# Computed trials of a three-helix minibinder against a YceI-like domain protein

The target is a lipid/polyisoprenoid-binding YceI-like domain-containing protein from the Chryseobacterium group.

Target sequence: MKLLYLLFGFITIVAQAQDNFVQINGNTNVNSFRCVNNKFKAETGVYTFSEKTLPNIILKVNDFDCGNKMMTKDFQKILNSEKYPEMTIKFINFTKTQKSYNAVVEVRMMNQSKRYNVEFNVENNKMIGRKNVKFSDFNITPPKKMGGMIVVKDDLNLIFSLSTKI

Starting binder sequence: NEDDEEEKFMKKLVKRILQLPLKKVKESGKYEEQKKIEKRFEKGLEEVKEEGNKTLYNLLLKAYKKFKKEAKKYVQ

Predicted starting complex, target first:
Amino acid sequence: MKLLYLLFGFITIVAQAQDNFVQINGNTNVNSFRCVNNKFKAETGVYTFSEKTLPNIILKVNDFDCGNKMMTKDFQKILNSEKYPEMTIKFINFTKTQKSYNAVVEVRMMNQSKRYNVEFNVENNKMIGRKNVKFSDFNITPPKKMGGMIVVKDDLNLIFSLSTKI
Amino acid sequence: NEDDEEEKFMKKLVKRILQLPLKKVKESGKYEEQKKIEKRFEKGLEEVKEEGNKTLYNLLLKAYKKFKKEAKKYVQ
Repeated sequence: MKLLYLLFGFITIVAQAQDNFVQINGNTNVNSFRCVNNKFKAETGVYTFSEKTLPNIILKVNDFDCGNKMMTKDFQKILNSEKYPEMTIKFINFTKTQKSYNAVVEVRMMNQSKRYNVEFNVENNKMIGRKNVKFSDFNITPPKKMGGMIVVKDDLNLIFSLSTKI
Repeated sequence: NEDDEEEKFMKKLVKRILQLPLKKVKESGKYEEQKKIEKRFEKGLEEVKEEGNKTLYNLLLKAYKKFKKEAKKYVQ
């Protein structure tokens, strides 16, 4: 008596998910911190960079993860996330150069907005840009911690990685 | 787990908070520098206690006691 086995082919569905993040790197006198927000998506599946449509990104401050609970909570307090729950990144313009792109990007933290010229490169269907900014650009003075034994430095490095077509 | 990783981070942080001031006192040999750092430890302990982080408080308290013991070796 021969059993007939039905082989069910496993269909591997490779879903292309958006892999967007905004990263904020900073330093204290005793350590470094890296806070990542990857909890946002473009409604259409990718961000569009055209003459008519540019990204306007709204981030929840409480979605930043700094690698541990203590640093994450401190970062949220520095940005006063209870009063200002959102950070925004708005592309004001976008121009192509020879091998890269330049944009004016307006960043809002708390109640302050600043515009920066940012160079972007496209790598693996992602628009990647980096910009050095300062807490003081946004009138933010992080409090000293542990009786003044920990001091947060003013300089920040922003990294944008946004899924895009092409 | 998450609690182990958090405690590991706190231990590393407190180690740096101890080592840097000890180096300053060793290099200066000054009683004034030792007392300045002791006041920072005391204020830091109060802040951490108010925040309710018992693990960090205990680590910082051990570091404070060690600072007082070791700093005496370098001060006239």

Every structure and every binding outcome described here is inferred by computation; none has been observed in an experiment.

## Trial 1: R16N

Changing binder R16 to asparagine leaves predicted binding about where it was, so the starting design remains the running best. R16 sits on helix 1, where its side chain hydrogen-bonds to the backbone of target V30 and also rests against that residue. N16 is shorter and uncharged, yet it keeps both contacts. A likely reason for the level result is that a polar amide can serve here as well as a positive charge.

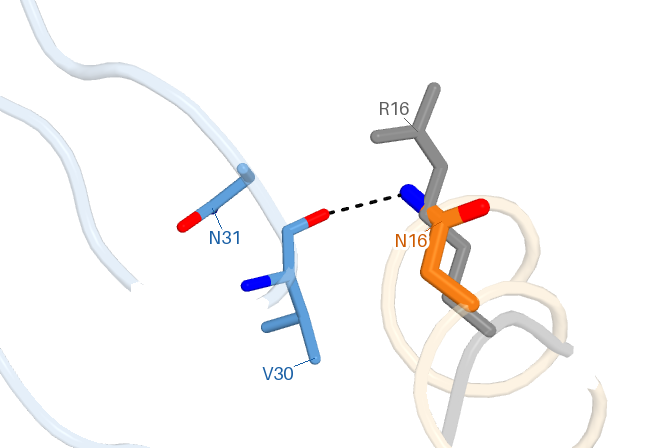
Close-up of R16N near target V30 and N31, with the old side chain in gray, the new one in orange and the target's residues in blue. Here and below, any dashes link polar atoms that lie close in one sampled model; the text follows the consensus of the predictions, so the two can differ.

## Trial 2: G44Q + E47R

With binder G44 changed to glutamine and E47 to arginine, both on helix 2, the design ranks far worse than the running best and is not carried forward. In the starting design, G44 only grazes target M146 and G147, while the E47 side chain hydrogen-bonds to the backbone of both and packs against M146. The model cannot place the changed residues with confidence, so there are no new contacts to interpret. One plausible factor is charge: R47 puts a positive group near target K145, where an acid had been. The added bulk at position 44 may matter as much, and this trial cannot separate the two.

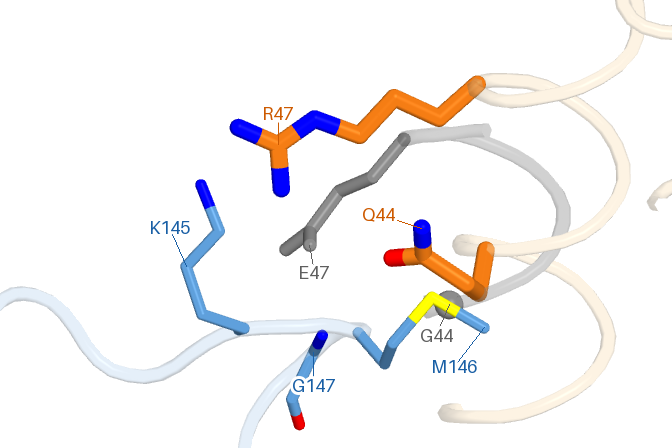
Close-up of G44Q + E47R near target K145, M146 and G147.

## Trial 3: F9L + R40G

Replacing binder F9 with leucine and R40 with glycine is predicted to diminish binding strongly; the starting design stays in place. On helix 1, F9 packs against target N68, M70 and M71, but L9 keeps only the N68 contact. On helix 2, R40 lies along target M149, whereas G40 has no side chain to do so and makes only faint contact with M146, G147 and M149. The drop probably reflects lost packing over the target's methionines, though how much belongs to each change is unknown.

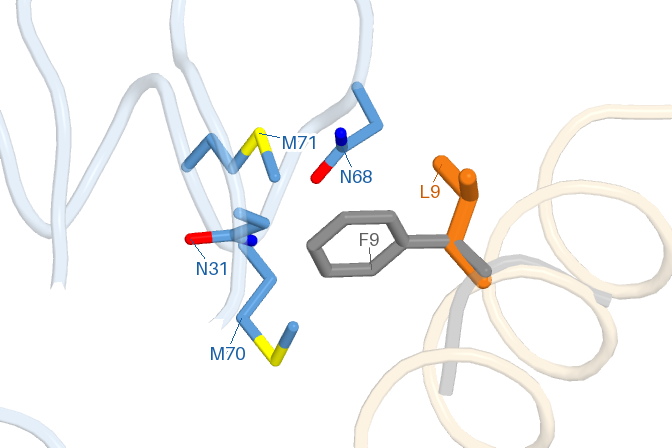
Close-up of F9L near target N31, N68, M70 and M71.

## Trial 4: R40Q + V48I

Here binder R40 becomes glutamine and V48 becomes isoleucine, both on helix 2, and the design comes out level with the running best, which is kept. Q40 still packs on target M149, as R40 does. V48 makes only slight contact with target M146, and the larger I48 packs on it properly. That extra hydrophobic contact brings no visible gain. The result suggests that position 40 can do its work without a charge, provided the side chain is long enough to cover M149.

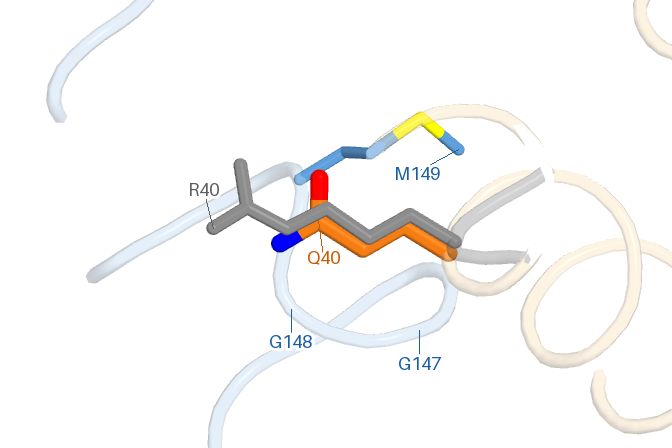
Close-up of R40Q near target G147, G148 and M149.

## Trial 5: L20H

Binder L20, on helix 1, is changed to histidine, and the prediction shows no real difference; the running best does not move. L20 packs on target V30, while H20 settles into no steady contact with the target. Losing a hydrophobic contact without a penalty suggests that this one contributes little to the predicted binding.

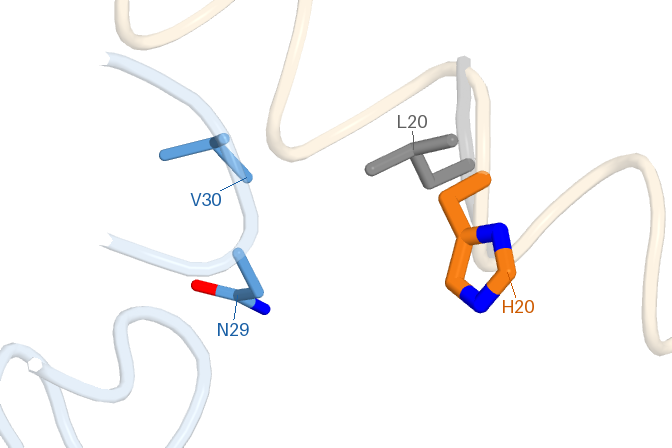
Close-up of L20H near target N29 and V30.

## Trial 6: R16W

Position 16 on helix 1 now changes from arginine to tryptophan, and the design ranks worse than the running best, so it is dropped. W16 still packs on target V30, but the side chain's hydrogen bond to the V30 backbone is gone. Elsewhere, binder E2 adds packing on target K69, which does not make up the difference. A cautious reading is that the large aromatic ring suits this spot poorly.

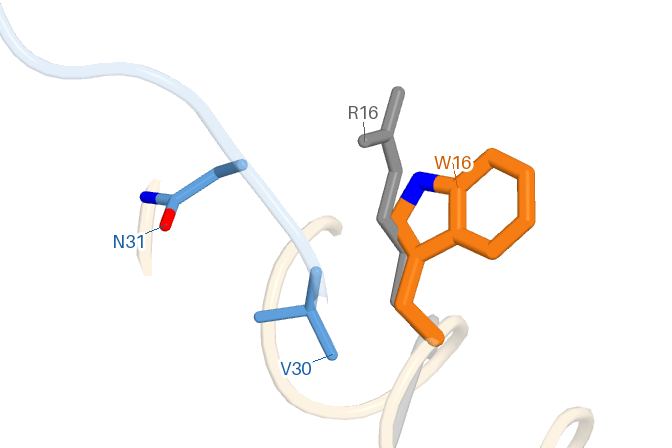
Close-up of R16W near target V30 and N31.

## Trial 7: E6T

Binder E6 is replaced by threonine, with an outcome close to even, and the starting design is still the running best. From helix 1, the E6 side chain hydrogen-bonds to the backbone of target K69 and M70 and packs on K69. The short T6 merely grazes N68, K69 and M70. Its neighbors take up contacts instead: E2 packs on K69, D3 forms a salt bridge with K69, and M10 packs on M70. These gains may offset the loss, with nearby acids still answering the lysine's positive charge.

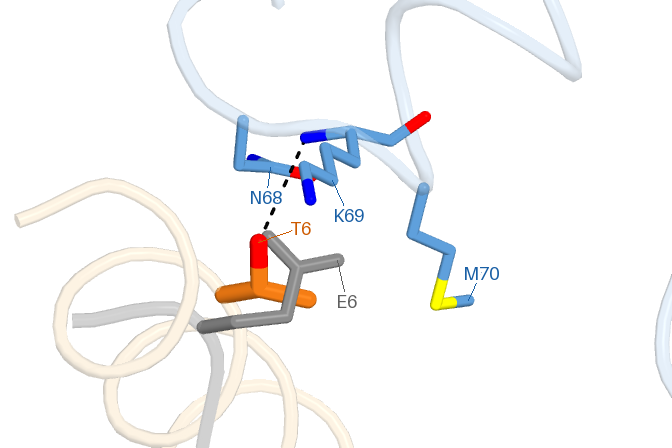
Close-up of E6T near target N68, K69 and M70.

## Trial 8: I17V + R40K

Changing binder I17 to valine and R40 to lysine is predicted to boost binding, and the pair is carried forward as the new running best. Both changes are conservative. On helix 1, V17 packs on target M149 and I150 just as I17 does; on helix 2, K40 keeps its predecessor's packing on M149. Around them, binder L60 on helix 3 gains packing on M146, while E47 loses its own packing there. These modest shifts do not clearly explain the improvement, and the two changes were not tested apart.

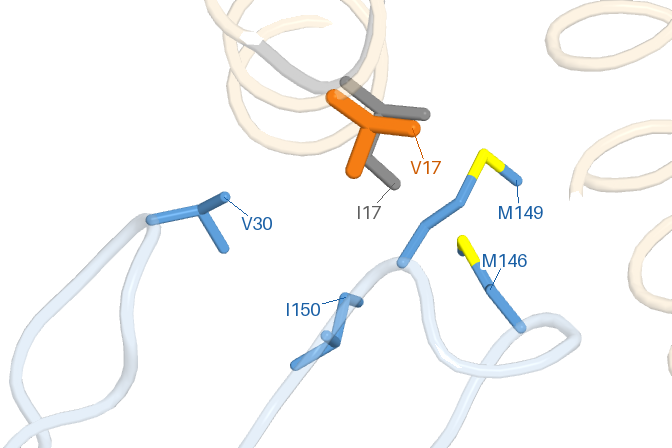
Close-up of I17V near target V30, M146, M149 and I150.

## Trial 9: R16N

Asparagine at position 16 is tried again, this time alongside V17 and K40, and once more it ranks about the same; R16 is retained. In this running best, R16 packs on target V30 without a hydrogen bond. N16 packs there too, and its side chain also hydrogen-bonds to the V30 backbone. The added bond yields no clear predicted benefit, perhaps because it replaces contacts the polar side chain would otherwise make with water.

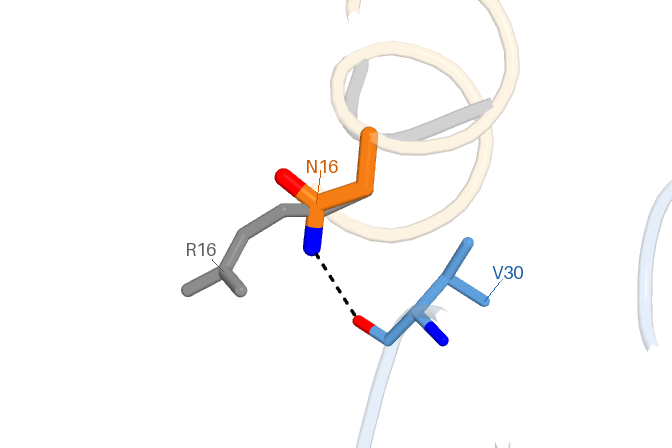
Close-up of R16N, in the background carrying V17 and K40, near target V30.

## Trial 10: P21Q

Binder P21, on helix 1, becomes glutamine, and the design comes out ahead in the prediction. It replaces the running best, which now carries V17, Q21 and K40. P21 has no steady contact with the target, whereas Q21 packs on M149. The likely gain is one of reach: glutamine's longer, flexible side chain can lie against the methionine. Because this change was made alone, the predicted improvement belongs to it.

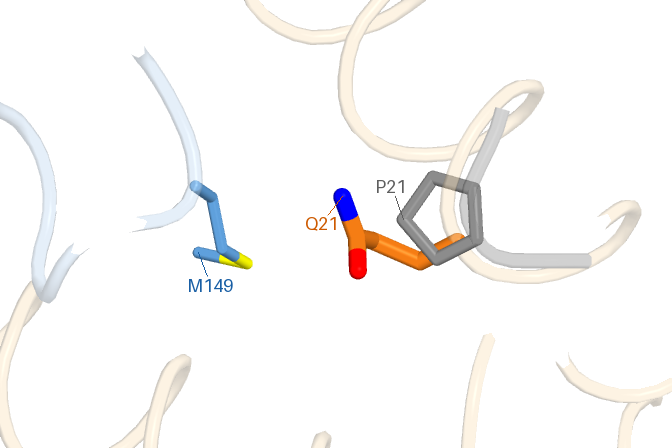
Close-up of P21Q near target M149.

## Trial 11: E47D + E51L

On helix 2, binder E47 is shortened to aspartate and E51 is changed to leucine, with no meaningful shift in rank; the running best stands. The E47 side chain hydrogen-bonds to the backbone of target M146 and G147, while D47 keeps only the bond to G147. E51 forms a salt bridge with target K145, which L51 cannot do, and L51 makes just a faint contact with K77. The salt bridge may add little because such charged groups are also well satisfied by water.

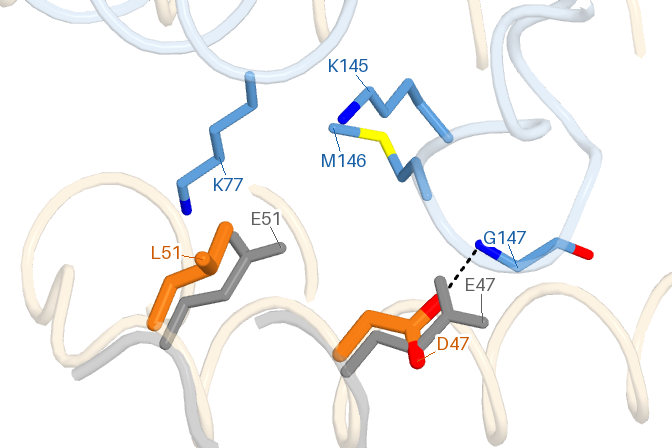
Close-up of E47D + E51L near target K77, K145, M146 and G147.

## Trial 12: E47D

Tested alone, the change of binder E47 to aspartate again ranks level with the running best, and glutamate is kept. As before, D47 holds the hydrogen bond to the backbone of target G147 and gives up the one to M146. Aspartate has the same charge on a shorter side chain, so the prediction seems to tolerate some loss of reach here while an acid remains.

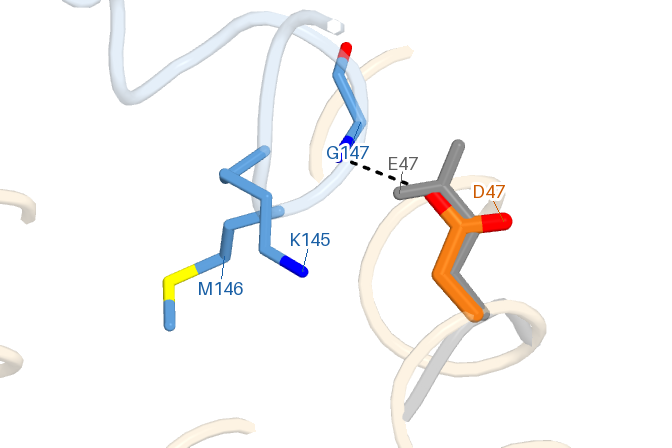
Close-up of E47D near target K145, M146 and G147.

## Trial 13: R16L

Binder R16 is changed to leucine, and predicted binding is essentially unchanged, leaving the running best as it was. Both side chains pack on target V30. Leucine offers neither charge nor hydrogen bonding, which suggests that modest packing on V30 is enough at this position.

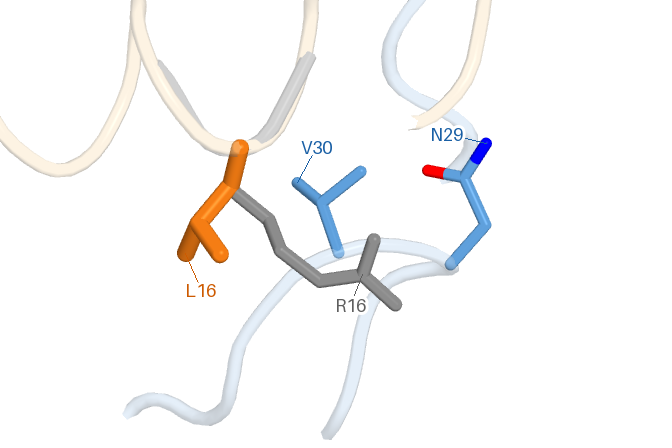
Close-up of R16L near target N29 and V30.

## Trial 14: E2I + E51R

Binder E2, on helix 1, becomes isoleucine and E51, on helix 2, becomes arginine; the design neither gains nor loses appreciably, and it is not adopted. E2 forms a salt bridge with target K69, which I2 only brushes. E51 pairs with target K145, while R51 turns to a salt bridge with target D74, despite lying close to the like charges of K77 and K145. The new pairing may balance some of what is lost.

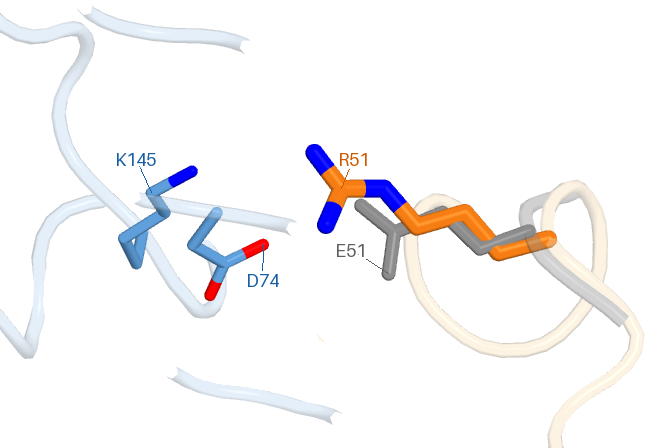
Close-up of E51R near target D74 and K145.

## Trial 15: K43Q + G44F

With binder K43 changed to glutamine and G44 to phenylalanine, both on helix 2, the design falls far behind the running best and is set aside. K43 packs on target G147, which Q43 scarcely meets. F44 gains packing on M146 and I150, and K40 gains a side-chain hydrogen bond to the G147 backbone along with packing there. Against this, E47 loses its hydrogen bonds to M146 and G147, and E51 loses its salt bridge with K145. The bulky ring probably displaces this stretch of helix from its earlier contacts, though the share due to K43Q is unresolved.

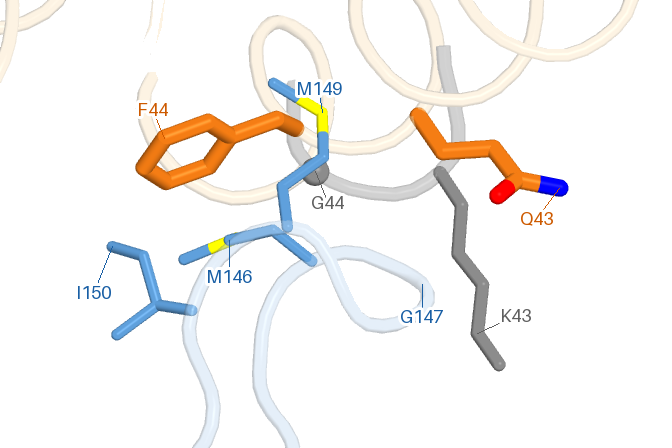
Close-up of K43Q + G44F near target M146, G147, M149 and I150.

## Trial 16: E6Y + E51I

Binder E6 is changed to tyrosine and E51 to isoleucine, and the result is a near tie, so the running best keeps both glutamates. On helix 1, Y6 gives up the side-chain hydrogen bonds to the backbone of target K69 and M70 but packs across N68, K69 and M70. On helix 2, I51 has no steady contact in place of the salt bridge with K145. Broader packing by the aromatic ring may compensate for the lost polar contacts.

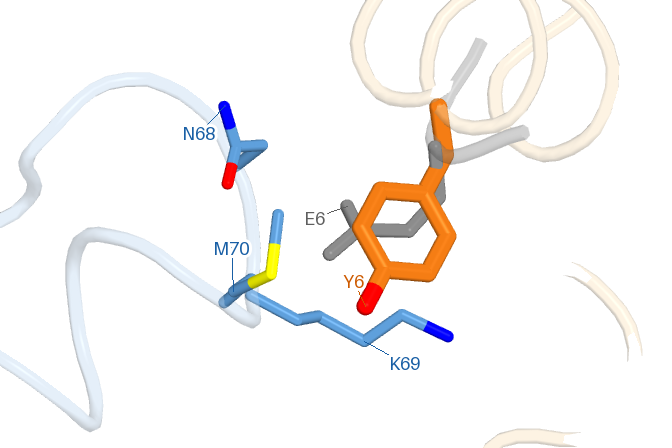
Close-up of E6Y near target N68, K69 and M70.

## Final design

The overall best is the design from trial 10, which differs from the start by I17V, P21Q and R40K. It ranks better than the starting design, and its interface is modelled with confidence.

Final binder sequence: NEDDEEEKFMKKLVKRVLQLQLKKVKESGKYEEQKKIEKKFEKGLEEVKEEGNKTLYNLLLKAYKKFKKEAKKYVQ

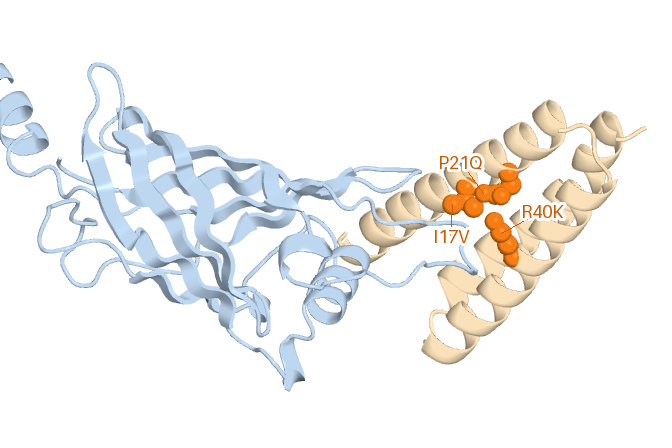
The whole final complex, with the target in pale blue, the binder in pale orange and the side chains that differ from the start as orange spheres.

## What this target wants from a binder

The predictions favor a binder that covers the target's methionine-rich loops, M146 to I150, and the neighboring N68 to M71 stretch. In the final model, helix 1 contributes F9, M10, L13, V17 and Q21, helix 2 contributes K40 and F41, and helix 3 contributes L56 and L60. Most are hydrophobic, but flexible polar chains also suit M149: Q21 gives the one gain isolated to a single change, and arginine, glutamine and lysine all pack on M149 from position 40. Shrinking F9 and R40 together is strongly disfavored, with the blame undivided.

At position 47, a side chain that hydrogen-bonds to the loop backbone fits well, and either acid is tolerated. Arginine there appears only in a failed pair. Position 44 is best left as glycine: both larger replacements rank far worse, though each came with a second change.

Other positions are more forgiving. Position 16 accepts arginine, asparagine or leucine, but not tryptophan without a predicted cost. Positions 6 and 20 tolerate quite different side chains, and the salt bridges from E2 and E51 can be lost without a clear penalty in the combinations tried. The predictions therefore favor protecting the packed center and the close approach at G44 before adding charge pairs at the edge.